The target was a bacterial G:T/U mismatch-specific DNA glycosylase, a DNA repair enzyme that removes mispaired bases. Its binding site comprised a short helix, part of a strand and two neighbouring loops, where hydrophobic side chains lay among acidic and other polar groups. The binder was a nanobody.

Target sequence: MQTHPFEPIFDSGSKVLILGSFPSVSSRADGFYYGHKKNRFWDVLSAIYNCQNLITKEEKIKFLIDHNIAVYDAAYKCEIKGSSDSSICEVVPADLSQIFDNANIKMVFANGNKSYEICKKFYDFEPIKLPSTSPLNIKFDLEKLKQKWSIILEYTK

Starting nanobody sequence: QVQLQESGGGLVQTGGSLRLSCKASGRRRYPDPMAWSRQAPGKQREFVASINALGSKTYYSGSVKGRFTVSRDNAKETVYLQMNDLKPEDSAVYYCAAREGFSASPSLDEYDYWGRGTQVTVSS

This is the structural model for those sequences.
Amino acid sequence: MQTHPFEPIFDSGSKVLILGSFPSVSSRADGFYYGHKKNRFWDVLSAIYNCQNLITKEEKIKFLIDHNIAVYDAAYKCEIKGSSDSSICEVVPADLSQIFDNANIKMVFANGNKSYEICKKFYDFEPIKLPSTSPLNIKFDLEKLKQKWSIILEYTK
Amino acid sequence: QVQLQESGGGLVQTGGSLRLSCKASGRRRYPDPMAWSRQAPGKQREFVASINALGSKTYYSGSVKGRFTVSRDNAKETVYLQMNDLKPEDSAVYYCAAREGFSASPSLDEYDYWGRGTQVTVSS
């Protein structure tokens, strides 16, 4: 049983919430979201907002806060083999009330199908499912991800 | 758009109880945050209570705190106002309201959709 090792990123101004399923091995080792160098999460957000390279943890946090984006994961505890979303079972859902109580989130987005399924099972809302930014999602290159992920702009205004 | 229908109003004696319901309908991706307000004749509409989308955070006006409880059942798309220890000054038309997003607010200006109201009358 693995436990989510770090806190959500948000503040009172957050308007969108992006949920993954559970942090990858690289993210757990780095102590920060989407830490695998081949994960396109930071690349797709940079492309959408036309911002320069996001390199440090501090730059990534500032970027999220400045654009009213909250980040967390749908599972707080689960069984998982490596970074495989398909291996996730025995889910204890994350406590999202800490975010919803303190920010007026307008829409929730699921980064990938596993996050979407966990949300539908455990929460009273249906997120908008986005194609996963994981490098394992070979059907979506950065350009296709940008096209699908750009919907988040409609909810941060 | 969401549509709201209040029910459960009526006549009750001082010290009595009533439970109001607000049923939401329409296309919804998520439950809306909801507020209760009231308006007595000749007075401005005032905030009573509110509850966020998931029911984890509530607000109450000072005049009702400790006597009224707001709650929700998202499976039924319904928000409730349990009113205990009612007083003549609680007599009013009670309205429910919804806002976009997930969080509640004690400010009625932040609510976009309003029901048509239900009358509560508390006799001496």
């Amino acid at each position: 049983m693995q436990t989510h090792p770090f806190e959500p990123i948000f503040d009172s101004g957050s308007k969108v919430l992006i949920l993954g399923s559970f942090p990858s091995v690289s993210s757990r080792a780095d102590g920060f979201y989407y830490g695998h160098k081949k994960n396109r999460f930071w690349d797709v957000l940079s492309a959408i907002y036309n911002c320069q390279n996001l390199i440090t943890k501090e730059e990534k946090i500032k970027f999220l806060i400045d654009h009213n984006i909250a980040v967390y994961d749908a599972a707080y505890k689960c069984e998982i083999k490596g970074s495989s979303d398909s291996s996730i079972c025995e889910v204890v859902p994350a406590d999202l009330s800490q975010i919803f109580d303190n920010a007026n989130i307008k829409m929730v987005f699921a980064n990938g199908n596993k996050s979407y399924e966990i949300c539908k099972k455990f929460y009273d809302f249906e997120p908008i499912k986005l194609p996963s930014t994981s490098p394992l999602n070979i059907k979506f290159d950065l350009e296709k991800l940008k096209q699908k992920w750009s919907i988040i702009l409609e909810y941060t205004k | 758009q969401v549509q709201l229908q209040e029910s459960g109003g009526g006549l009750v004696q001082t010290g009595g109880s009533l439970r109001l319901s607000c049923k939401a309908s329409g296309r919804r991706r998520y439950p809306d945050p909801m507020a209760w307000s009231r308006q007595a004749p000749g007075k401005q509409r005032e905030f009573v209570a509110s509850i966020n989308a998931l029911g984890s955070k509530t607000y109450y006006s000072g005049s009702v705190k400790g006597r009224f409880t707001v709650s929700r059942d998202n499976a039924k798309e319904t928000v409730y106002l349990q009113m205990n220890d009612l007083k003549p000054e609680d007599s009013a038309v009670y309205y429910c309201a919804a806002r976009e997003g997930f969080s509640a607010s004690p400010s009625l200006d932040e609510y976009d959709y309003w029901g048509r109201g239900t009358q509560v009358t508390v006799s001496s």

All structures and binding effects here were predicted by computation, and none is an experimental result. Residues are numbered sequentially along each chain, not by an antibody scheme.

In the starting design, which served as the first lead, F102 of CDR3 rested among target F100, I105, V108 and F125, while its neighbour S103 hydrogen-bonded to target N104. CDR1 ran along the target from D124 to I128. In CDR2, N52 and S56 hydrogen-bonded to target D101, and L54 lay against target F100.

## Design 1: P31R and S103L

Together, P31R in CDR1 and S103L in CDR3 were predicted to weaken binding relative to the starting design. P31 had rested against target D124, and S103 had bonded to target N104 through both backbone and side chain. Leucine has no hydroxyl and arginine lacks proline's rigidity, so either could have mattered, but the variant could not be placed reliably on the target.

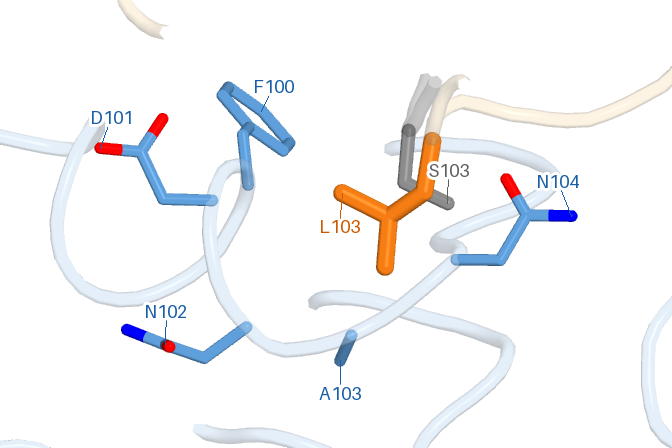
S103L overlaid on the earlier pose near target F100, D101 and N104, with the old side chain gray, the new one orange and target residues blue. In every panel, a dashed line is a polar contact in that particular model; a bond that most other predictions lack is treated as absent in the text.

## Design 2: E100D

With E100D in CDR3, predicted affinity was lower than for the current lead. The glutamate had only grazed target N104 and K106, yet the shorter aspartate left the binding orientation uncertain. Such marginal contacts did not explain the loss.

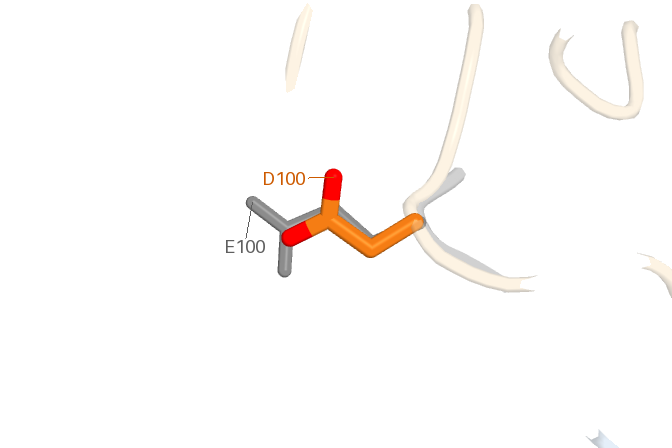
The binder's E100D mutation, with no target residue near enough to be drawn.

## Design 3: P31S and F102Y

Pairing P31S in CDR1 with F102Y in CDR3 was expected to reduce affinity. No dependable complex emerged. Tyrosine may have brought a hydroxyl into the hydrophobic cluster around binder F102, or serine may have loosened the loop where proline had met target D124.

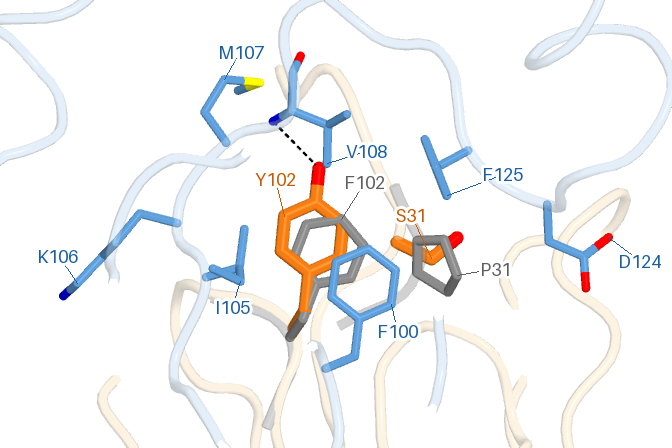
F102Y and P31S with target residues including F100, I105, V108, D124 and F125.

## Design 4: S56K and R99S

S56K in CDR2 and R99S in CDR3 were predicted to be damaging as a pair. S56 had hydrogen-bonded to target D101, whereas R99 had only brushed target N104. Lysine might seem a natural partner for aspartate, but it may have been too long for a spot that suited serine. Without a trustworthy bound model, the cause remained open.

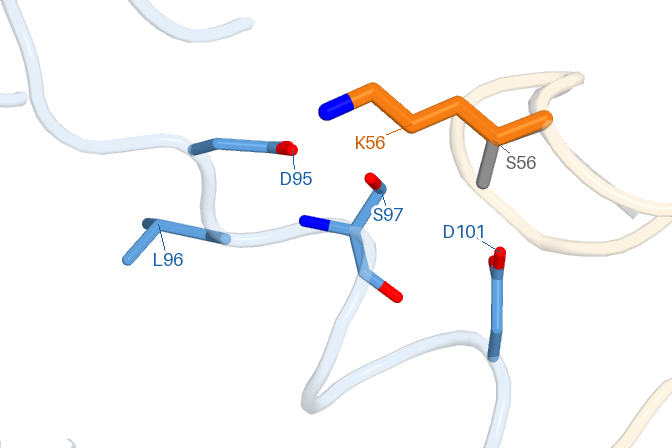
S56K superimposed on the earlier pose, beside target D95, L96, S97 and D101.

## Design 5: D32Y

The CDR1 mutation D32Y was predicted to strengthen binding greatly, and this design became the current lead. Neither the aspartate nor the tyrosine made a persistent contact with the target, so direct contacts did not account for the gain. Tyrosine may have supported the binding loops, or removing a negative charge may have helped near an acidic site. D32Y was carried forward.

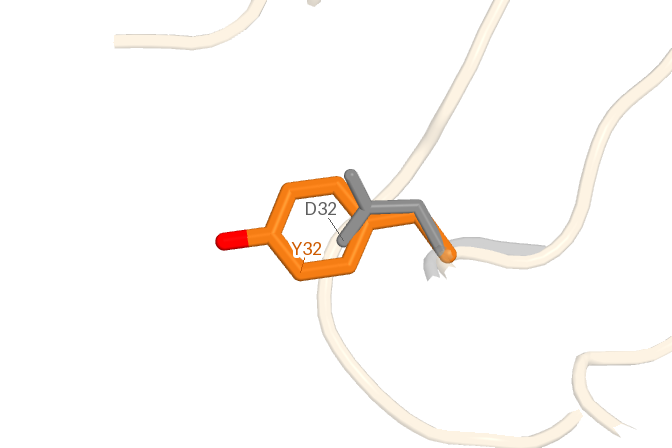
D32Y on the binder, with no target residue close enough to appear.

## Design 6: G101K

Predicted affinity was far lower when G101K was added to CDR3 of the new lead. The glycine had made only glancing contact with target N104, I105 and K106, and the lysine variant had no clear binding arrangement. A long side chain may have crowded this target loop or disturbed the backbone leading into binder F102.

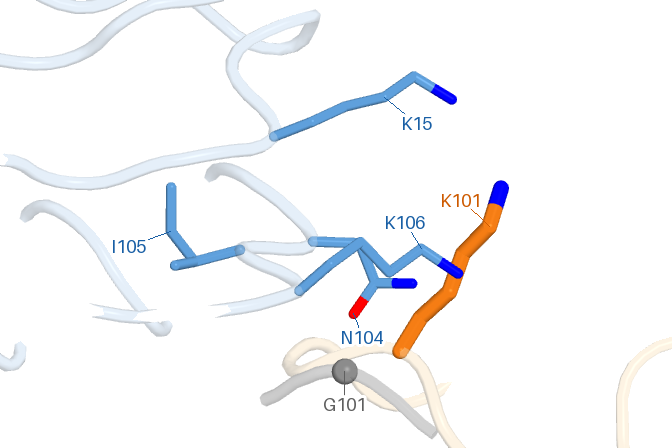
The binder's G101K laid onto the earlier pose, with target K15, N104, I105 and K106.

## Design 7: R99K and G101Q

Two CDR3 mutations, R99K and G101Q, were expected to reduce affinity sharply. Both original residues had sat at the fringe of target N104, and the new contacts could not be established. R99K preserved the charge, while G101Q again gave glycine's position a side chain, this time a neutral one. That suggested a problem of size or backbone shape, although the two effects were not separated.

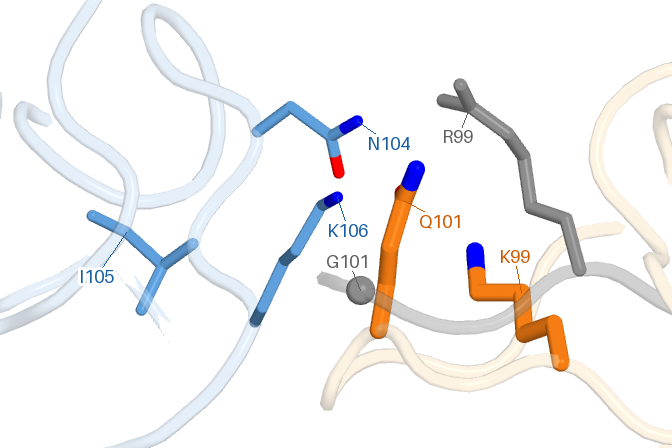
The binder's G101Q and R99K near target N104, I105 and K106.

## Design 8: R29K and S56Y

Combining R29K in CDR1 with S56Y in CDR2 was predicted to be highly damaging. In the current lead, R29 lay across target M107 and I128, hydrogen-bonded to the target backbone at E126 and P127, and formed a salt bridge with that same glutamate. The variant gave no credible complex. Lysine keeps the charge but lacks arginine's flat array of hydrogen-bond donors, and tyrosine may have been too large to reproduce serine's bond to target D101.

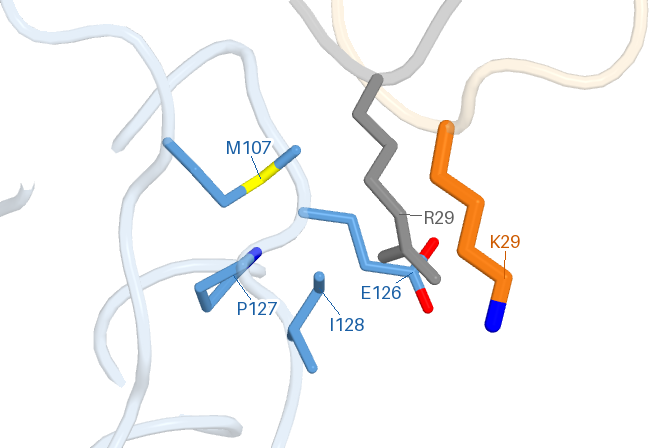
R29K alongside target M107, E126, P127 and I128.

## Design 9: S56M and F102L

S56M in CDR2 together with F102L in CDR3 was predicted to weaken binding severely. The nanobody's placement became unreliable. Methionine offered no hydroxyl for target D101, and leucine, though hydrophobic, may have filled the space among target F100, I105, V108 and F125 less completely than an aromatic ring.

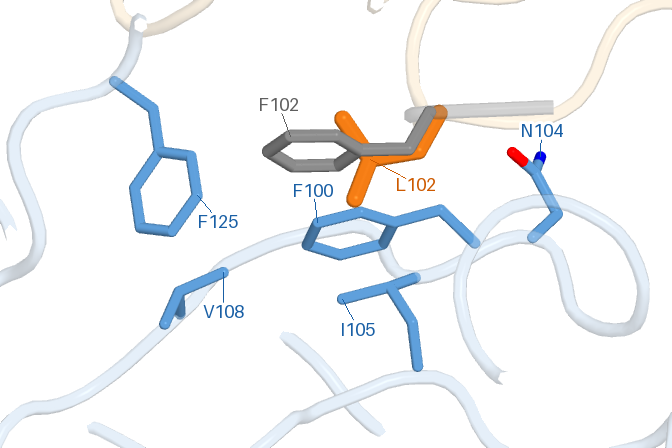
F102L overlaid on the earlier pose, among target F100, N104, I105, V108 and F125.

## Design 10: K57R

For K57R in CDR2, predicted affinity was lower than for the current lead. Lysine had leaned against target D101, and arginine kept that contact while adding a salt bridge to the same residue. The contacts therefore did not explain the result. In general, an exposed salt bridge need not repay the cost of shedding water and immobilising a long side chain.

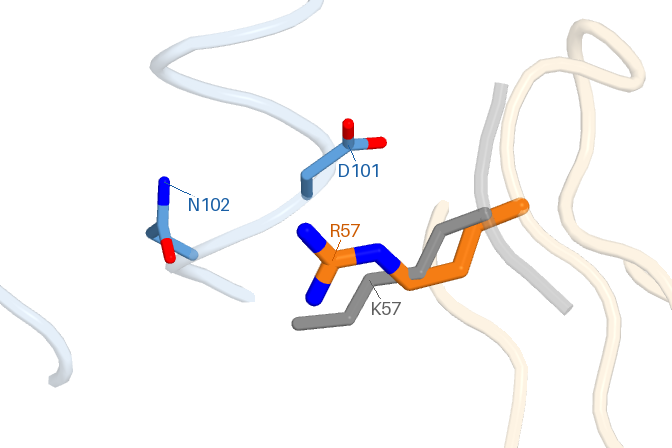
K57R next to target D101 and N102.

## Design 11: G101V and F102M

The adjacent CDR3 mutations G101V and F102M were expected to reduce affinity greatly. No well-defined bound structure was obtained. Branched valine may have distorted the backbone through which binder F102 had bonded to target N104 and I105, and flexible methionine may have been a poor substitute for the ring. Neither could be blamed alone.

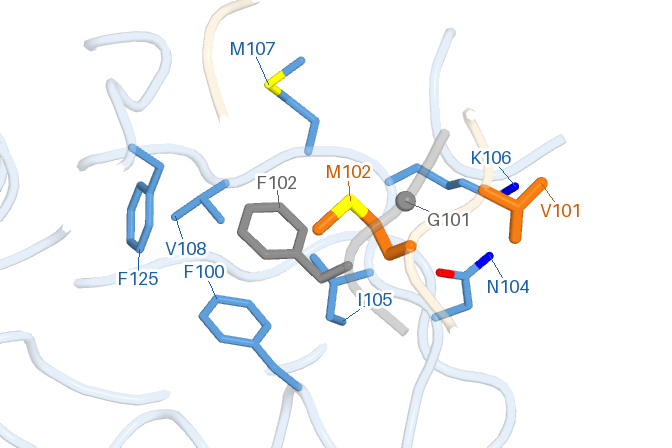
The binder's F102M and G101V on the earlier pose, with target residues including F100, I105, V108 and F125.

## Design 12: S103G and S107D

The CDR3 mutations S103G and S107D were expected to enhance affinity greatly, and both joined D32Y in the current lead. Glycine gave up serine's side-chain hydrogen bond and close contact with target N104 but kept the backbone bond. Binder position 107 had no lasting target contact before or after.

The gain was thus not evident from the contacts. Glycine may have let the loop turn more comfortably after binder F102, or aspartate may have influenced the loop from a distance, but neither mutation was tried separately.

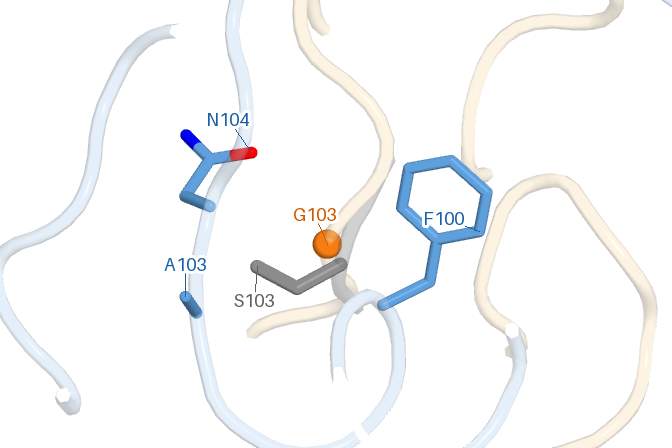
S103G beside target F100, A103 and N104.

## Design 13: F102S and G103R

Against this new lead, F102S with G103R in CDR3 was predicted to be severely damaging. The variant lacked a convincing position on the target. Serine removed the ring that had occupied the hydrophobic cluster, and arginine added bulk where glycine had bonded to target N104. Either change could plausibly have unseated the loop.

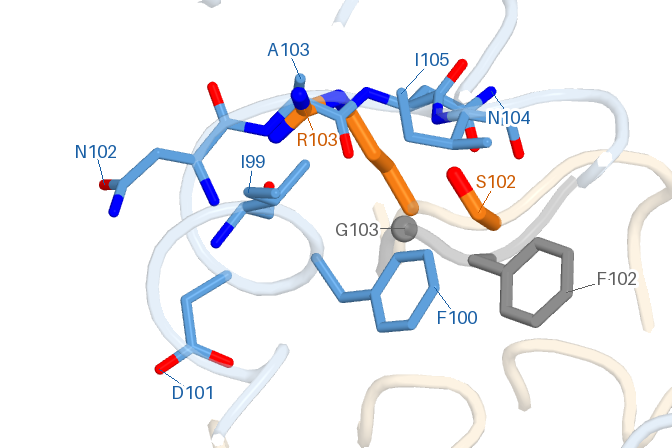
F102S and G103R superimposed on the earlier pose, along target residues I99 to I105.

## Design 14: R99M

On its own, R99M in CDR3 was predicted to weaken binding. Arginine had sat near the similarly charged target K106, and methionine removed that apparent repulsion while making faint contact with target N104. Binder F102 also gained contacts with target K106 and M107 but lost its backbone hydrogen bond to target N104. Arginine may therefore have helped hold the loop in a useful shape despite its charge.

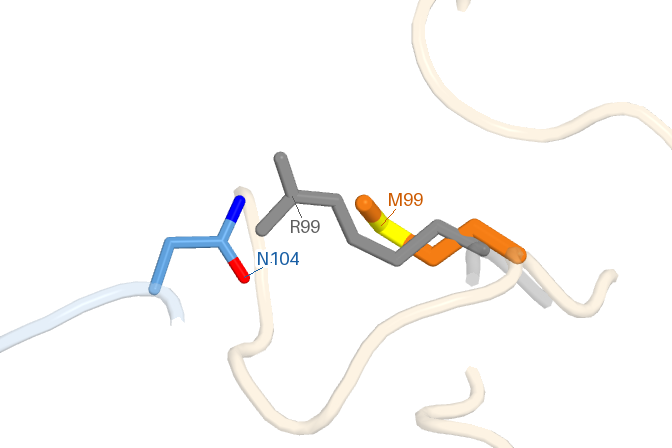
R99M with target N104.

## Design 15: G101D

Predicted affinity was much lower with G101D in the binder's CDR3. Glycine had skirted target N104, I105 and K106, and although aspartate could in principle have paired with that lysine, no reliable complex resulted. Since both positive and negative single substitutions fared badly here, limited room or a need for glycine's flexibility seemed likelier than a charge effect.

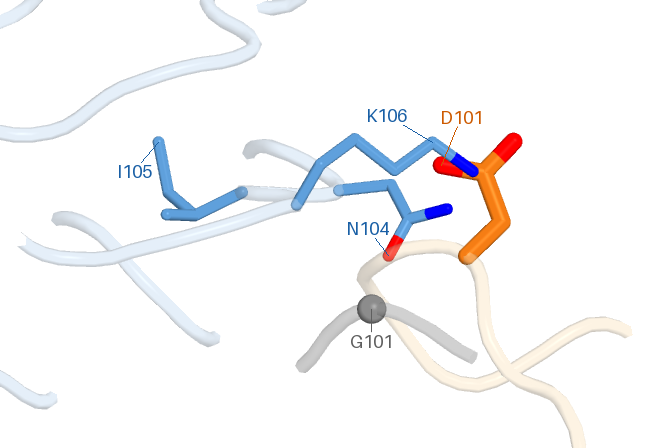
The binder's G101D laid onto the earlier pose, near target N104, I105 and K106.

## The final design and the target's preferences

The best design overall was design 12, carrying D32Y, S103G and S107D. Its predicted affinity was far higher than that of the starting nanobody, and its interface was modelled with moderate confidence.

Final nanobody sequence: QVQLQESGGGLVQTGGSLRLSCKASGRRRYPYPMAWSRQAPGKQREFVASINALGSKTYYSGSVKGRFTVSRDNAKETVYLQMNDLKPEDSAVYYCAAREGFGASPDLDEYDYWGRGTQVTVSS

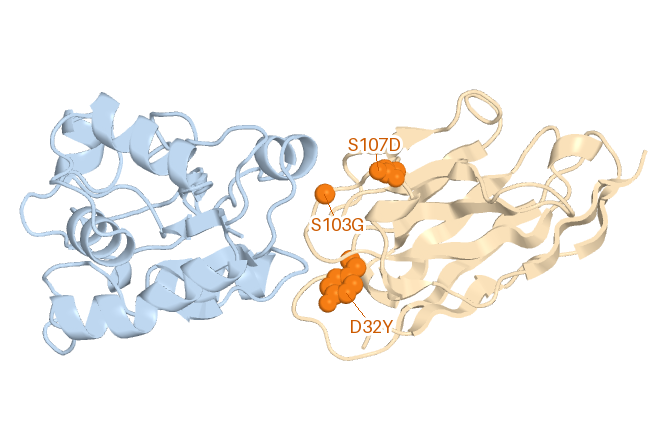
The whole final complex, with the target pale blue, the binder pale orange and the side chains that differ from the start as orange spheres.

The predictions favored an interface centred on phenylalanine at binder position 102, with its ring among target F100, I105, V108 and F125 and its backbone bonded to target N104 and I105. Every replacement fared worse, though always alongside another mutation. Glycine flanked it on both sides in the best design, with the clearest evidence at binder position 101.

Around this centre, the favored binder kept arginine at 29 to bond with the target backbone at E126 and P127, and small polar side chains at 52 and 56 for target D101. Lysine was preferred to arginine at binder position 57. Binder Y30 and L54 covered target F125 and F100 respectively, while binder P31 and framework N74 met target D124.

The predictions also favored binder Y32, and G103 together with D107, none of which relied on a steady side-chain contact with the target. They argued against adding a side chain at binder position 101, shortening binder E100 or replacing binder R99 with methionine, and more tentatively against bulk at binder positions 56 and 103. Preserving the apparent fit of the loops seemed to count for more than adding a salt bridge or removing a repulsion.